# Mutations in a nanobody designed against a Bacteroidota arsenate reductase

Target, arsenate reductase from Bacteroidota: MTITVWHLSTCSTCSRILKELGLSDSNATLKDIKTDPVTKEELESMKANVGSYKALINGRSMQFRTMDKKARDLGEDEAKELLLSHYAFLKRPVIKIDDTYFVGNSKKIVAAAKSKLNHD

Starting nanobody (VHH): EVQLVESGGGLVQAGGSLRLSCAASGFTFLYFAMGWYRQAPGKQRVVVASIFIGEPPEYPDSVKGRFTISRDNAKNTVYLQMNSLKPEDTAVYYCAKVTFARGIEDHWGQGTQVTVSS

Structure prediction before any mutation:
Amino acid sequence: MTITVWHLSTCSTCSRILKELGLSDSNATLKDIKTDPVTKEELESMKANVGSYKALINGRSMQFRTMDKKARDLGEDEAKELLLSHYAFLKRPVIKIDDTYFVGNSKKIVAAAKSKLNHD
Amino acid sequence: EVQLVESGGGLVQAGGSLRLSCAASGFTFLYFAMGWYRQAPGKQRVVVASIFIGEPPEYPDSVKGRFTISRDNAKNTVYLQMNSLKPEDTAVYYCAKVTFARGIEDHWGQGTQVTVSS
Repeated sequence: MTITVWHLSTCSTCSRILKELGLSDSNATLKDIKTDPVTKEELESMKANVGSYKALINGRSMQFRTMDKKARDLGEDEAKELLLSHYAFLKRPVIKIDDTYFVGNSKKIVAAAKSKLNHD
Repeated sequence: EVQLVESGGGLVQAGGSLRLSCAASGFTFLYFAMGWYRQAPGKQRVVVASIFIGEPPEYPDSVKGRFTISRDNAKNTVYLQMNSLKPEDTAVYYCAKVTFARGIEDHWGQGTQVTVSS
């Protein structure tokens, strides 16, 4: 089982989720998206798994409020540009377990990631 | 094509002030973090200010309280106000489009010389 987590170390929600899943001090590869930014290839792999760049967008970021723009109104090229511009726009955590991605902090997503970890 | 054009450098006495400008084009300015970097002779280029929409600007301790970065998103322009200048601030100052995704190159202007005399 290969586990990679993209997170933001200053995000308390990310830290809480990683602790809940037992990933804080495990063999998982942890990548802080501020200091170890996503690659273009990683972003393409996430997009391929979840179906769109827009689905990866952190639509509740302060930047959207300041830009007076809604994430739902983005085109795919625009969403890709934002995701490549700054870590603030990426949903987190992003948890990759083997070939499956779990994106964001919802209770459903976290429960699904926990179930995957237990089934090996 | 990404273009960044710095201006406002010059010779100033210690304790003086300068305001640098950077005109940006060829990308969606609003979406990107912008920074000012400097390179003294024989030294590495280092960040002196960064700004991203919706977040407070960031500065290293060496210039905090003396330098202020700002941006005008309507004019695609970023500024650096430099006050209480010291001889150690002497460097070429570069405007940068900063990208937080690996495999994508940052873009730099040509730089503007700032010289602070004693």

Residues are numbered sequentially along each chain, not by an antibody scheme. All complexes were modelled and all binding outcomes predicted from them, with nothing measured.

The site was mostly helical, with adjoining loops. In CDR1 of the starting binder, T28, L30, Y31 and F32 lay against target M67, E78, E81, L82 and S85. In CDR2, F52, I53 and E55 gathered around target Q63, and F52 also reached target H86, A88 and F89. In CDR3, F100 and A101 met target L84 to Y87, while R102 ran along target D36 to K40. Each trial was built on and compared with the best design so far, called the incumbent.

Trial 1. If Y31D/F100W were introduced, predicted binding would be severely compromised. Binder Y31 had rested against target M67, E78, E81 and L82 and hydrogen-bonded to E78, while binder F100 had lain on target H86 and Y87. The variant could not be placed reliably, so its contacts were unknown. An aspartate beside two target glutamates may have been repelled, but this trial alone could not separate the mutations.

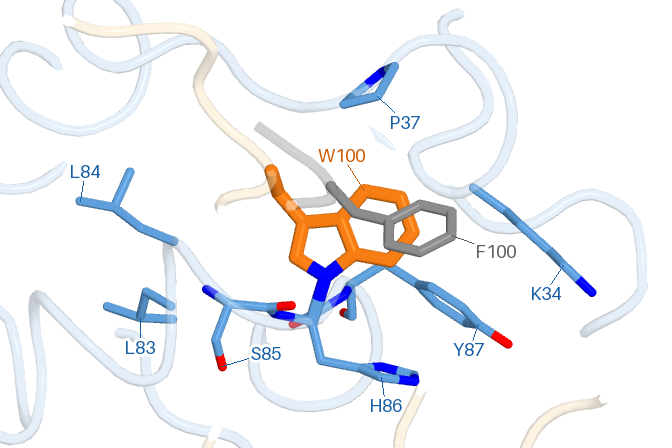
F100W is shown among target P37, L83, H86 and Y87, with the old side chain gray, the new one orange and the target's residues blue. Dashes in these pictures mark polar contacts in a single prediction; a bond that most other predictions lack is treated as absent in the text.

Trial 2. Against the target, the A101Y variant was predicted to perform on par with the incumbent. The CDR3 alanine had touched only target L84. Tyrosine also reached target V38, L83 and H86 and hydrogen-bonded to the L83 backbone, but neighbouring binder F100 lost its main-chain bond to target S85. The gains and the loss may have cancelled, and the mutation was not kept.

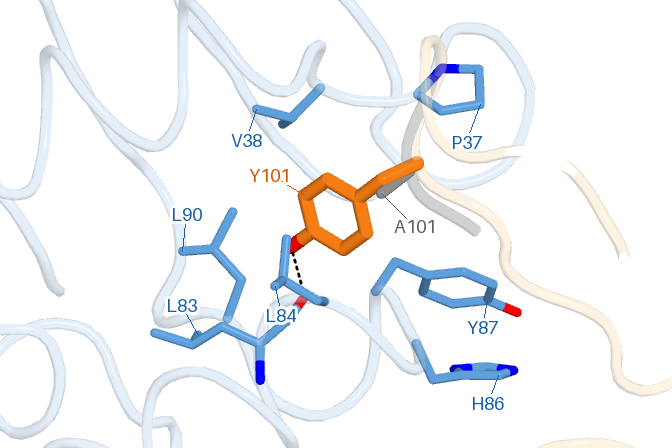
A101Y is shown with target V38, L83, L84 and H86.

Trial 3. According to the prediction, the Y31H variant bound about as well as the incumbent. Histidine retained contact with target E78 and L82 and the backbone hydrogen bond to target S85. Its side chain bonded to target E81 instead of E78, while binder T28 lost its own bond to E81. A smaller aromatic ring thus seemed tolerable in this part of CDR1, but the starting design stayed in place.

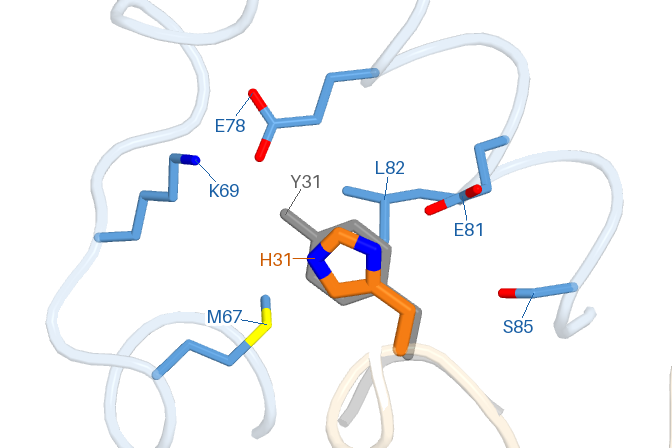
Y31H is shown with target E78, E81, L82 and S85.

Trial 4. For A101W/R102W, the computed binding outlook was negative relative to the incumbent. Binder R102 had formed a salt bridge with target D36, lain along P37 and T39, and made main-chain hydrogen bonds with V38 and K40. No dependable arrangement emerged for the variant. Loss of the charge pair or crowding by adjacent tryptophans in CDR3 could have been responsible.

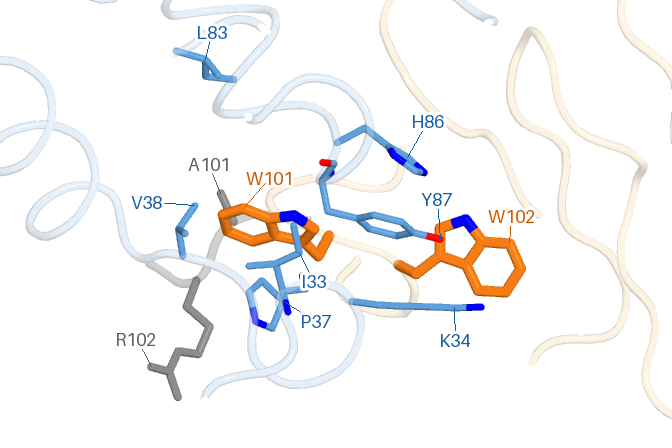
A101W/R102W is shown laid onto the earlier design's pose, near target P37, V38, L83 and H86.

Trial 5. When introduced into the incumbent, Y31L/R102Y greatly impaired predicted binding. The pair removed both the CDR1 ring beside target E81 and L82 and the CDR3 charge that complemented target D36. The variant's position on the target was uncertain, and either change could have contributed.

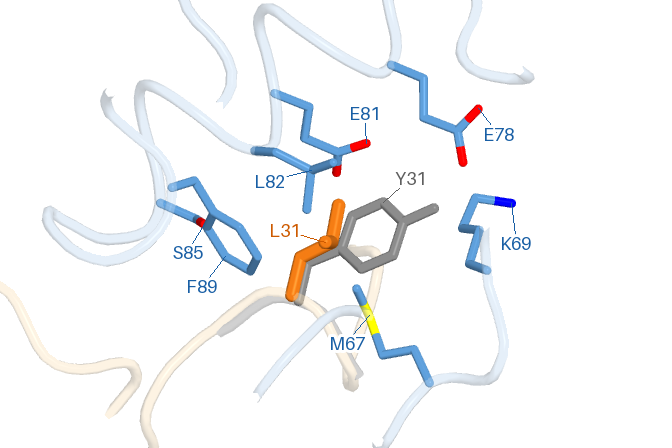
Y31L is shown with target M67, E78, E81 and L82.

Trial 6. I53V registered essentially no change from the incumbent in predicted binding. Like isoleucine, valine at this CDR2 position contacted target Q63 and T66 and made a backbone hydrogen bond to Q63. It also touched target M67, and binder Y31 picked up target K69. The two branched, nonpolar side chains appeared interchangeable, and isoleucine was retained.

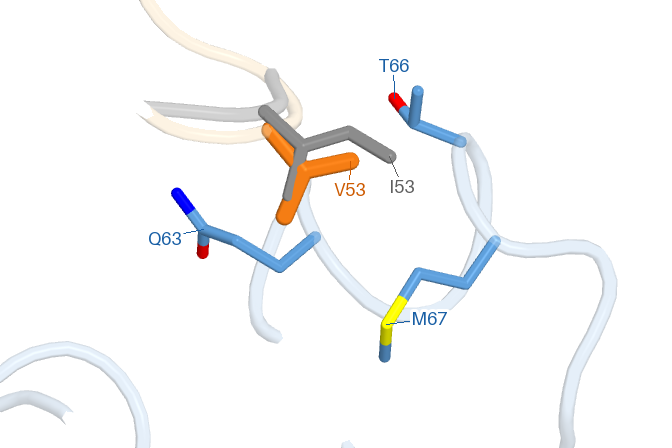
I53V is shown with target Q63, T66 and M67.

Trial 7. If F100W were made alone, binding would be expected to improve. Phenylalanine had contacted target H86 and Y87, with a main-chain bond to S85. Tryptophan preserved these interactions, extended to target I33, P37, V38 and L83, and hydrogen-bonded to the I33 backbone. Binder W100 and A101 also gained main-chain bonds with target L84. The larger indole probably filled this largely nonpolar recess better, while supplying an NH donor that phenylalanine lacks. F100W was carried forward, and its result pointed to Y31D as the liability in trial 1.

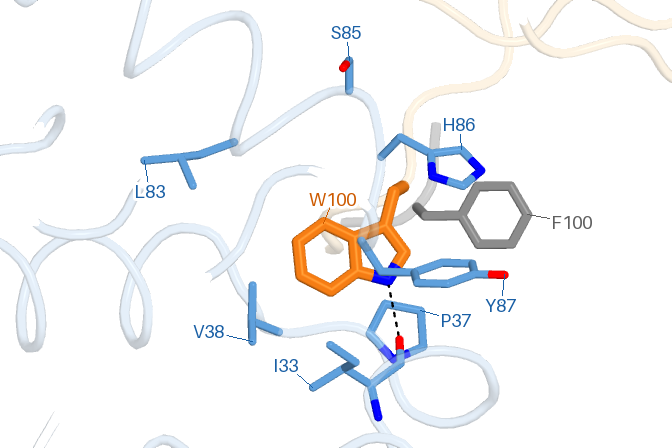
F100W is shown with target I33, P37, V38, L83, H86 and Y87.

Trial 8. The F27N variant performed worse against the target than the new incumbent in the model. Binder F27, in CDR1, had only grazed target E81, and asparagine made no consistent contact. However, binder T28 lost its hydrogen bonds to E81 and binder Y31 lost its packing there. A new salt bridge from binder K97 to E81 and contact between binder I53 and target M67 apparently did not compensate. The phenylalanine may have supported the shape of CDR1.

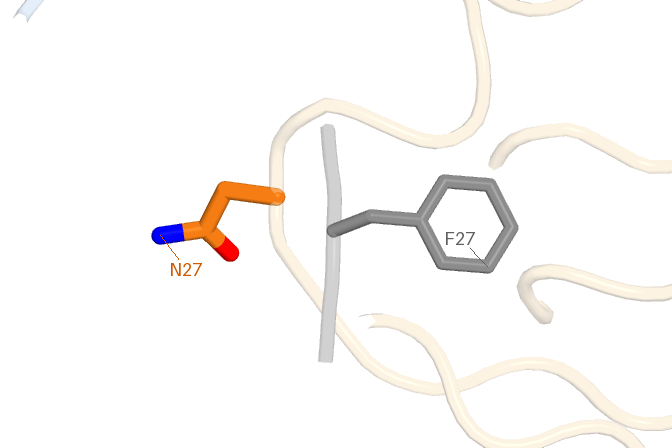
F27N is shown with the old binder laid onto the new pose and no target residue close enough to be drawn.

Trial 9. The G54L/V98G variant, according to the prediction, bound far worse than the incumbent. Binder G54 in CDR2 had only brushed target M62, Q63 and T66, and binder V98 in CDR3 had scarcely met target S85. These marginal contacts did not explain the result, and the variant had no reliable placement. Replacing one glycine and introducing another may have disturbed the loop conformations.

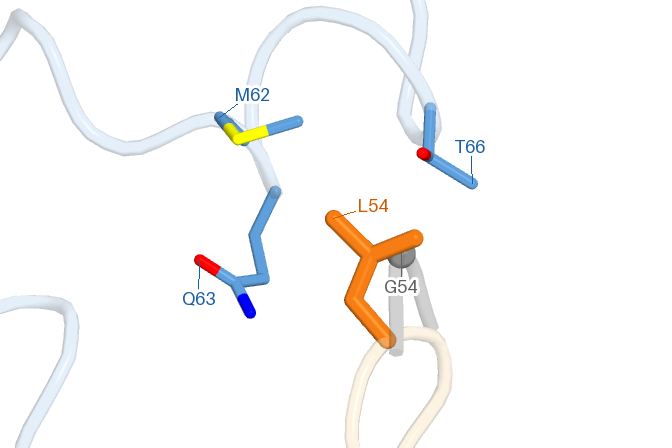
G54L is shown with target M62, Q63 and T66.

Trial 10. For W100H, the predicted binding outlook was poorer than for the incumbent. Histidine retained only what phenylalanine had offered, namely contact with target H86 and Y87 and the main-chain bond to S85. Binder A101 also lost its bond to target L84, and binder I104 its contact with target K40. Although histidine can donate a hydrogen bond, it was probably too short to reach target I33 or fill the recess.

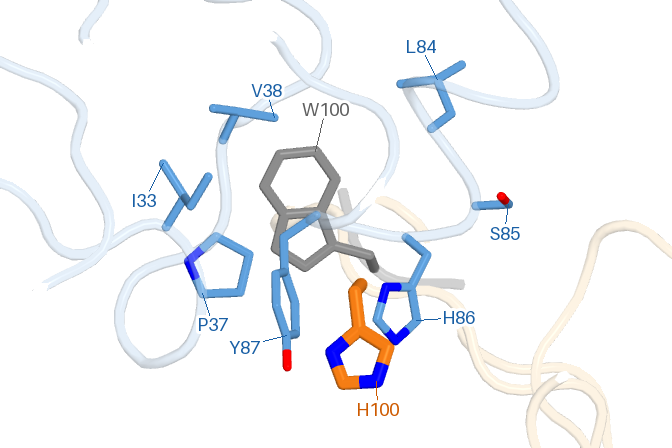
W100H is shown with target I33, P37, V38, H86 and Y87.

Trial 11. Introducing F52M/V98L sharply weakened predicted binding. The ring of binder F52 had nestled against target Q63, H86 and F89, whereas methionine only skimmed H86. Binder L98 found no stable contact. Binder W100 gained packing on target L84 but lost its bond to S85, and binder I53 lost its bond to target Q63. A flexible chain may have been a poor substitute for a flat ring among aromatic neighbours, although an effect of V98L could not be excluded.

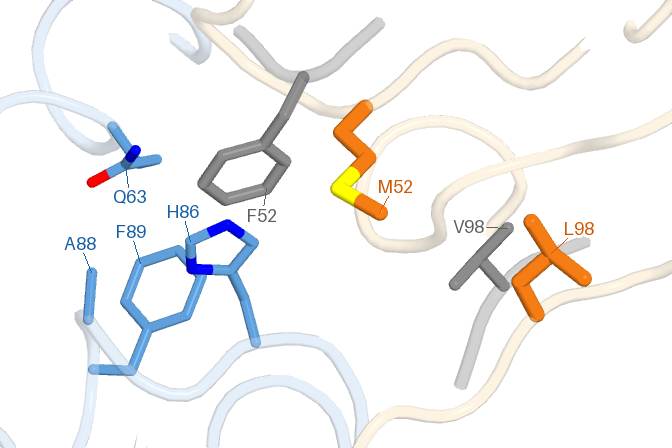
F52M/V98L is shown with target Q63, H86, A88 and F89.

Trial 12. Y31N registered a large regression from the incumbent in computed binding. Tyrosine had lain against target M67, E81 and L82 and bonded to E78, while the asparagine variant could not be positioned with confidence. Since histidine had been tolerated earlier, the result suggested that hydrogen-bonding ability was insufficient here without a ring to provide packing.

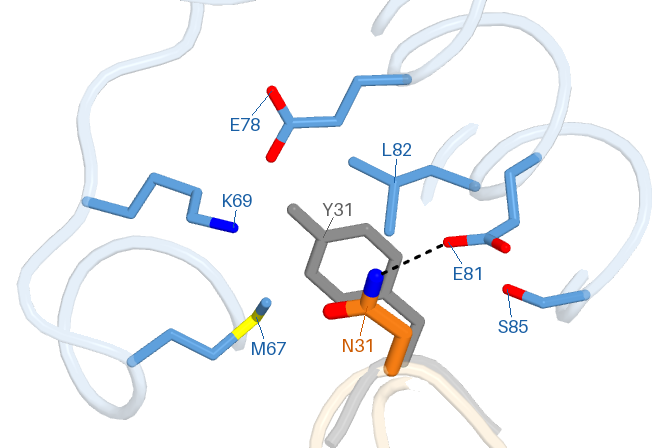
Y31N is shown with target M67, E78, E81 and L82.

Trial 13. If Y31F were made, binding would be expected to surpass that of the incumbent. Removing the hydroxyl ended the hydrogen bond to target E78, yet the ring contacted target M67, K69, E78, E81 and L82, and the backbone bond to S85 persisted. Binder I53 gained contact with target M67 and lost its bond to Q63. The hydroxyl seemed dispensable, perhaps because a plain ring better suited the nonpolar portions of the surrounding side chains. Y31F joined F100W in the incumbent.

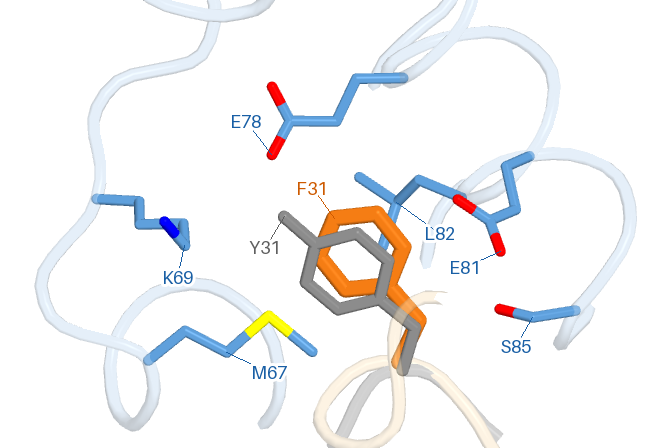
Y31F is shown with target M67, K69, E78, E81 and L82.

Trial 14. Against the target, the T28N/L30W variant was predicted to perform far better than the incumbent. Binder L30 had touched only target M67, whereas tryptophan spread across target Q63, F64, M67, K69 and F89. Binder N28 kept the hydrogen bonds to target E81 and added packing there. Binder F31 gave up target M67, K69 and E78, but binder F52 reached target A88, binder I53 regained its bond to target Q63, and framework N73 met target M67. Burial of the broad indole was a plausible source of the gain, although neither mutation was tested alone. Both were carried forward.

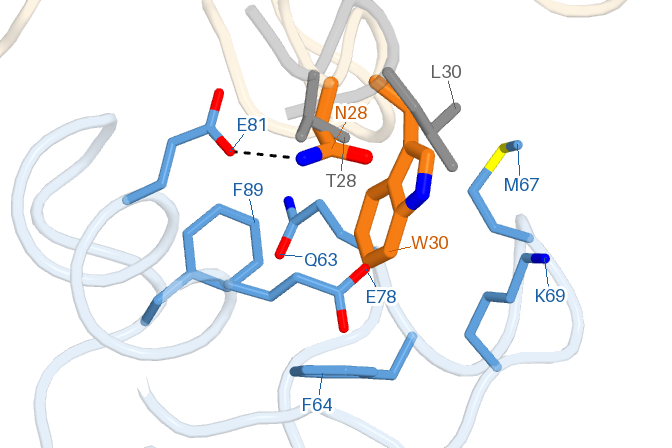
T28N/L30W is shown with target Q63, F64, M67, K69, E81 and F89.

Trial 15. According to the prediction, the A33Y/R102H variant bound much more poorly than the incumbent. Binder A33, in CDR1, had made only slight contact with target H86, and binder R102 had paired with target D36. No trustworthy complex was obtained. Tyrosine may have been too bulky, or the shorter, mostly neutral histidine may have failed to replace the salt bridge.

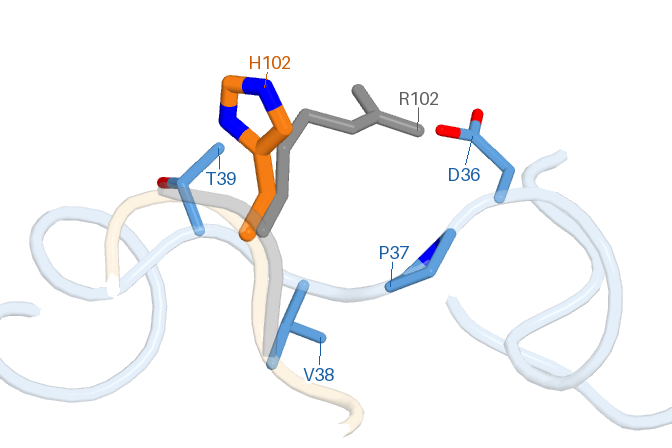
R102H is shown with target D36, P37, V38 and T39.

Trial 16. For W30F, the modelled binding outlook was strongly negative relative to the incumbent. Tryptophan had spanned target Q63, F64, M67, K69 and F89, and with phenylalanine the binder no longer settled into a reliable position. An aromatic ring alone thus appeared insufficient in this design, and the size or shape of the indole probably mattered. W30 was retained.

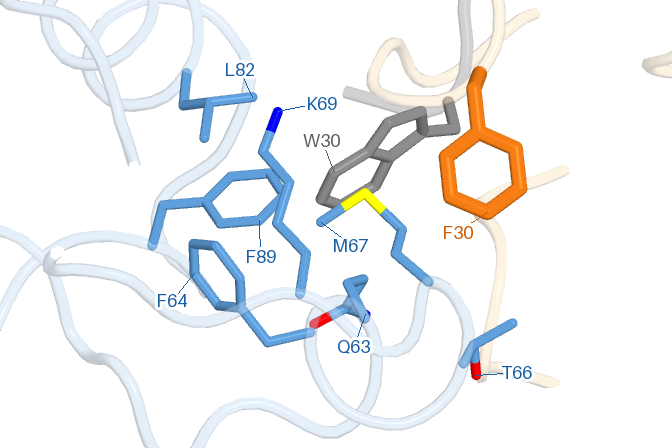
W30F is shown with target Q63, F64, M67, K69 and F89.

The best design overall came from trial 14 and carried T28N/L30W/Y31F/F100W. Its predicted binding was far better than that of the starting nanobody, and its interface was modelled with confidence.

Final nanobody: EVQLVESGGGLVQAGGSLRLSCAASGFNFWFFAMGWYRQAPGKQRVVVASIFIGEPPEYPDSVKGRFTISRDNAKNTVYLQMNSLKPEDTAVYYCAKVTWARGIEDHWGQGTQVTVSS

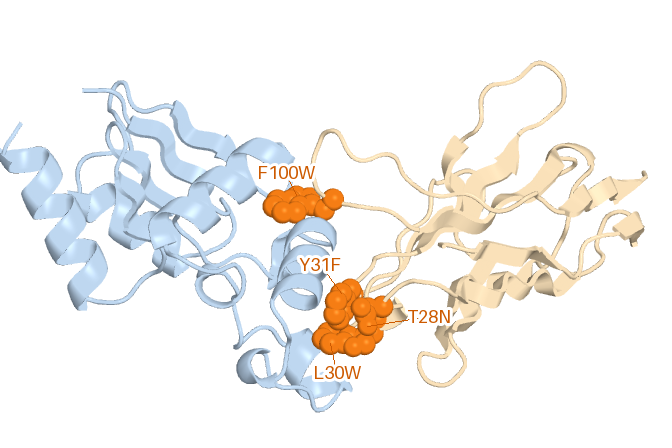
The whole final complex is shown with the target pale blue, the binder pale orange and the side chains that differ from the start as orange spheres.

Taken together, the predictions favored an interface carried by aromatic side chains at binder positions 30, 31 and 100. Tryptophan was preferred at 100, where it reached from target H86 and Y87 to the I33 backbone, and at 30, where it covered the patch around target F64, M67 and F89. Position 31 did best with phenylalanine against target E81 and L82, with tyrosine and histidine tolerated, while binder N28 supplied hydrogen bonds to E81. The favored design also kept the ring of binder F52 against target H86 and F89 and the positive charge of binder R102 beside target D36, although these two were changed only in paired mutations.

The predictions argued against small polar or acidic residues at binder position 31, smaller rings at 30 or 100, and asparagine in place of F27. Paired mutations involving binder A33, G54 or V98 also fared poorly, so residues with little direct target contact could not be assumed free to change.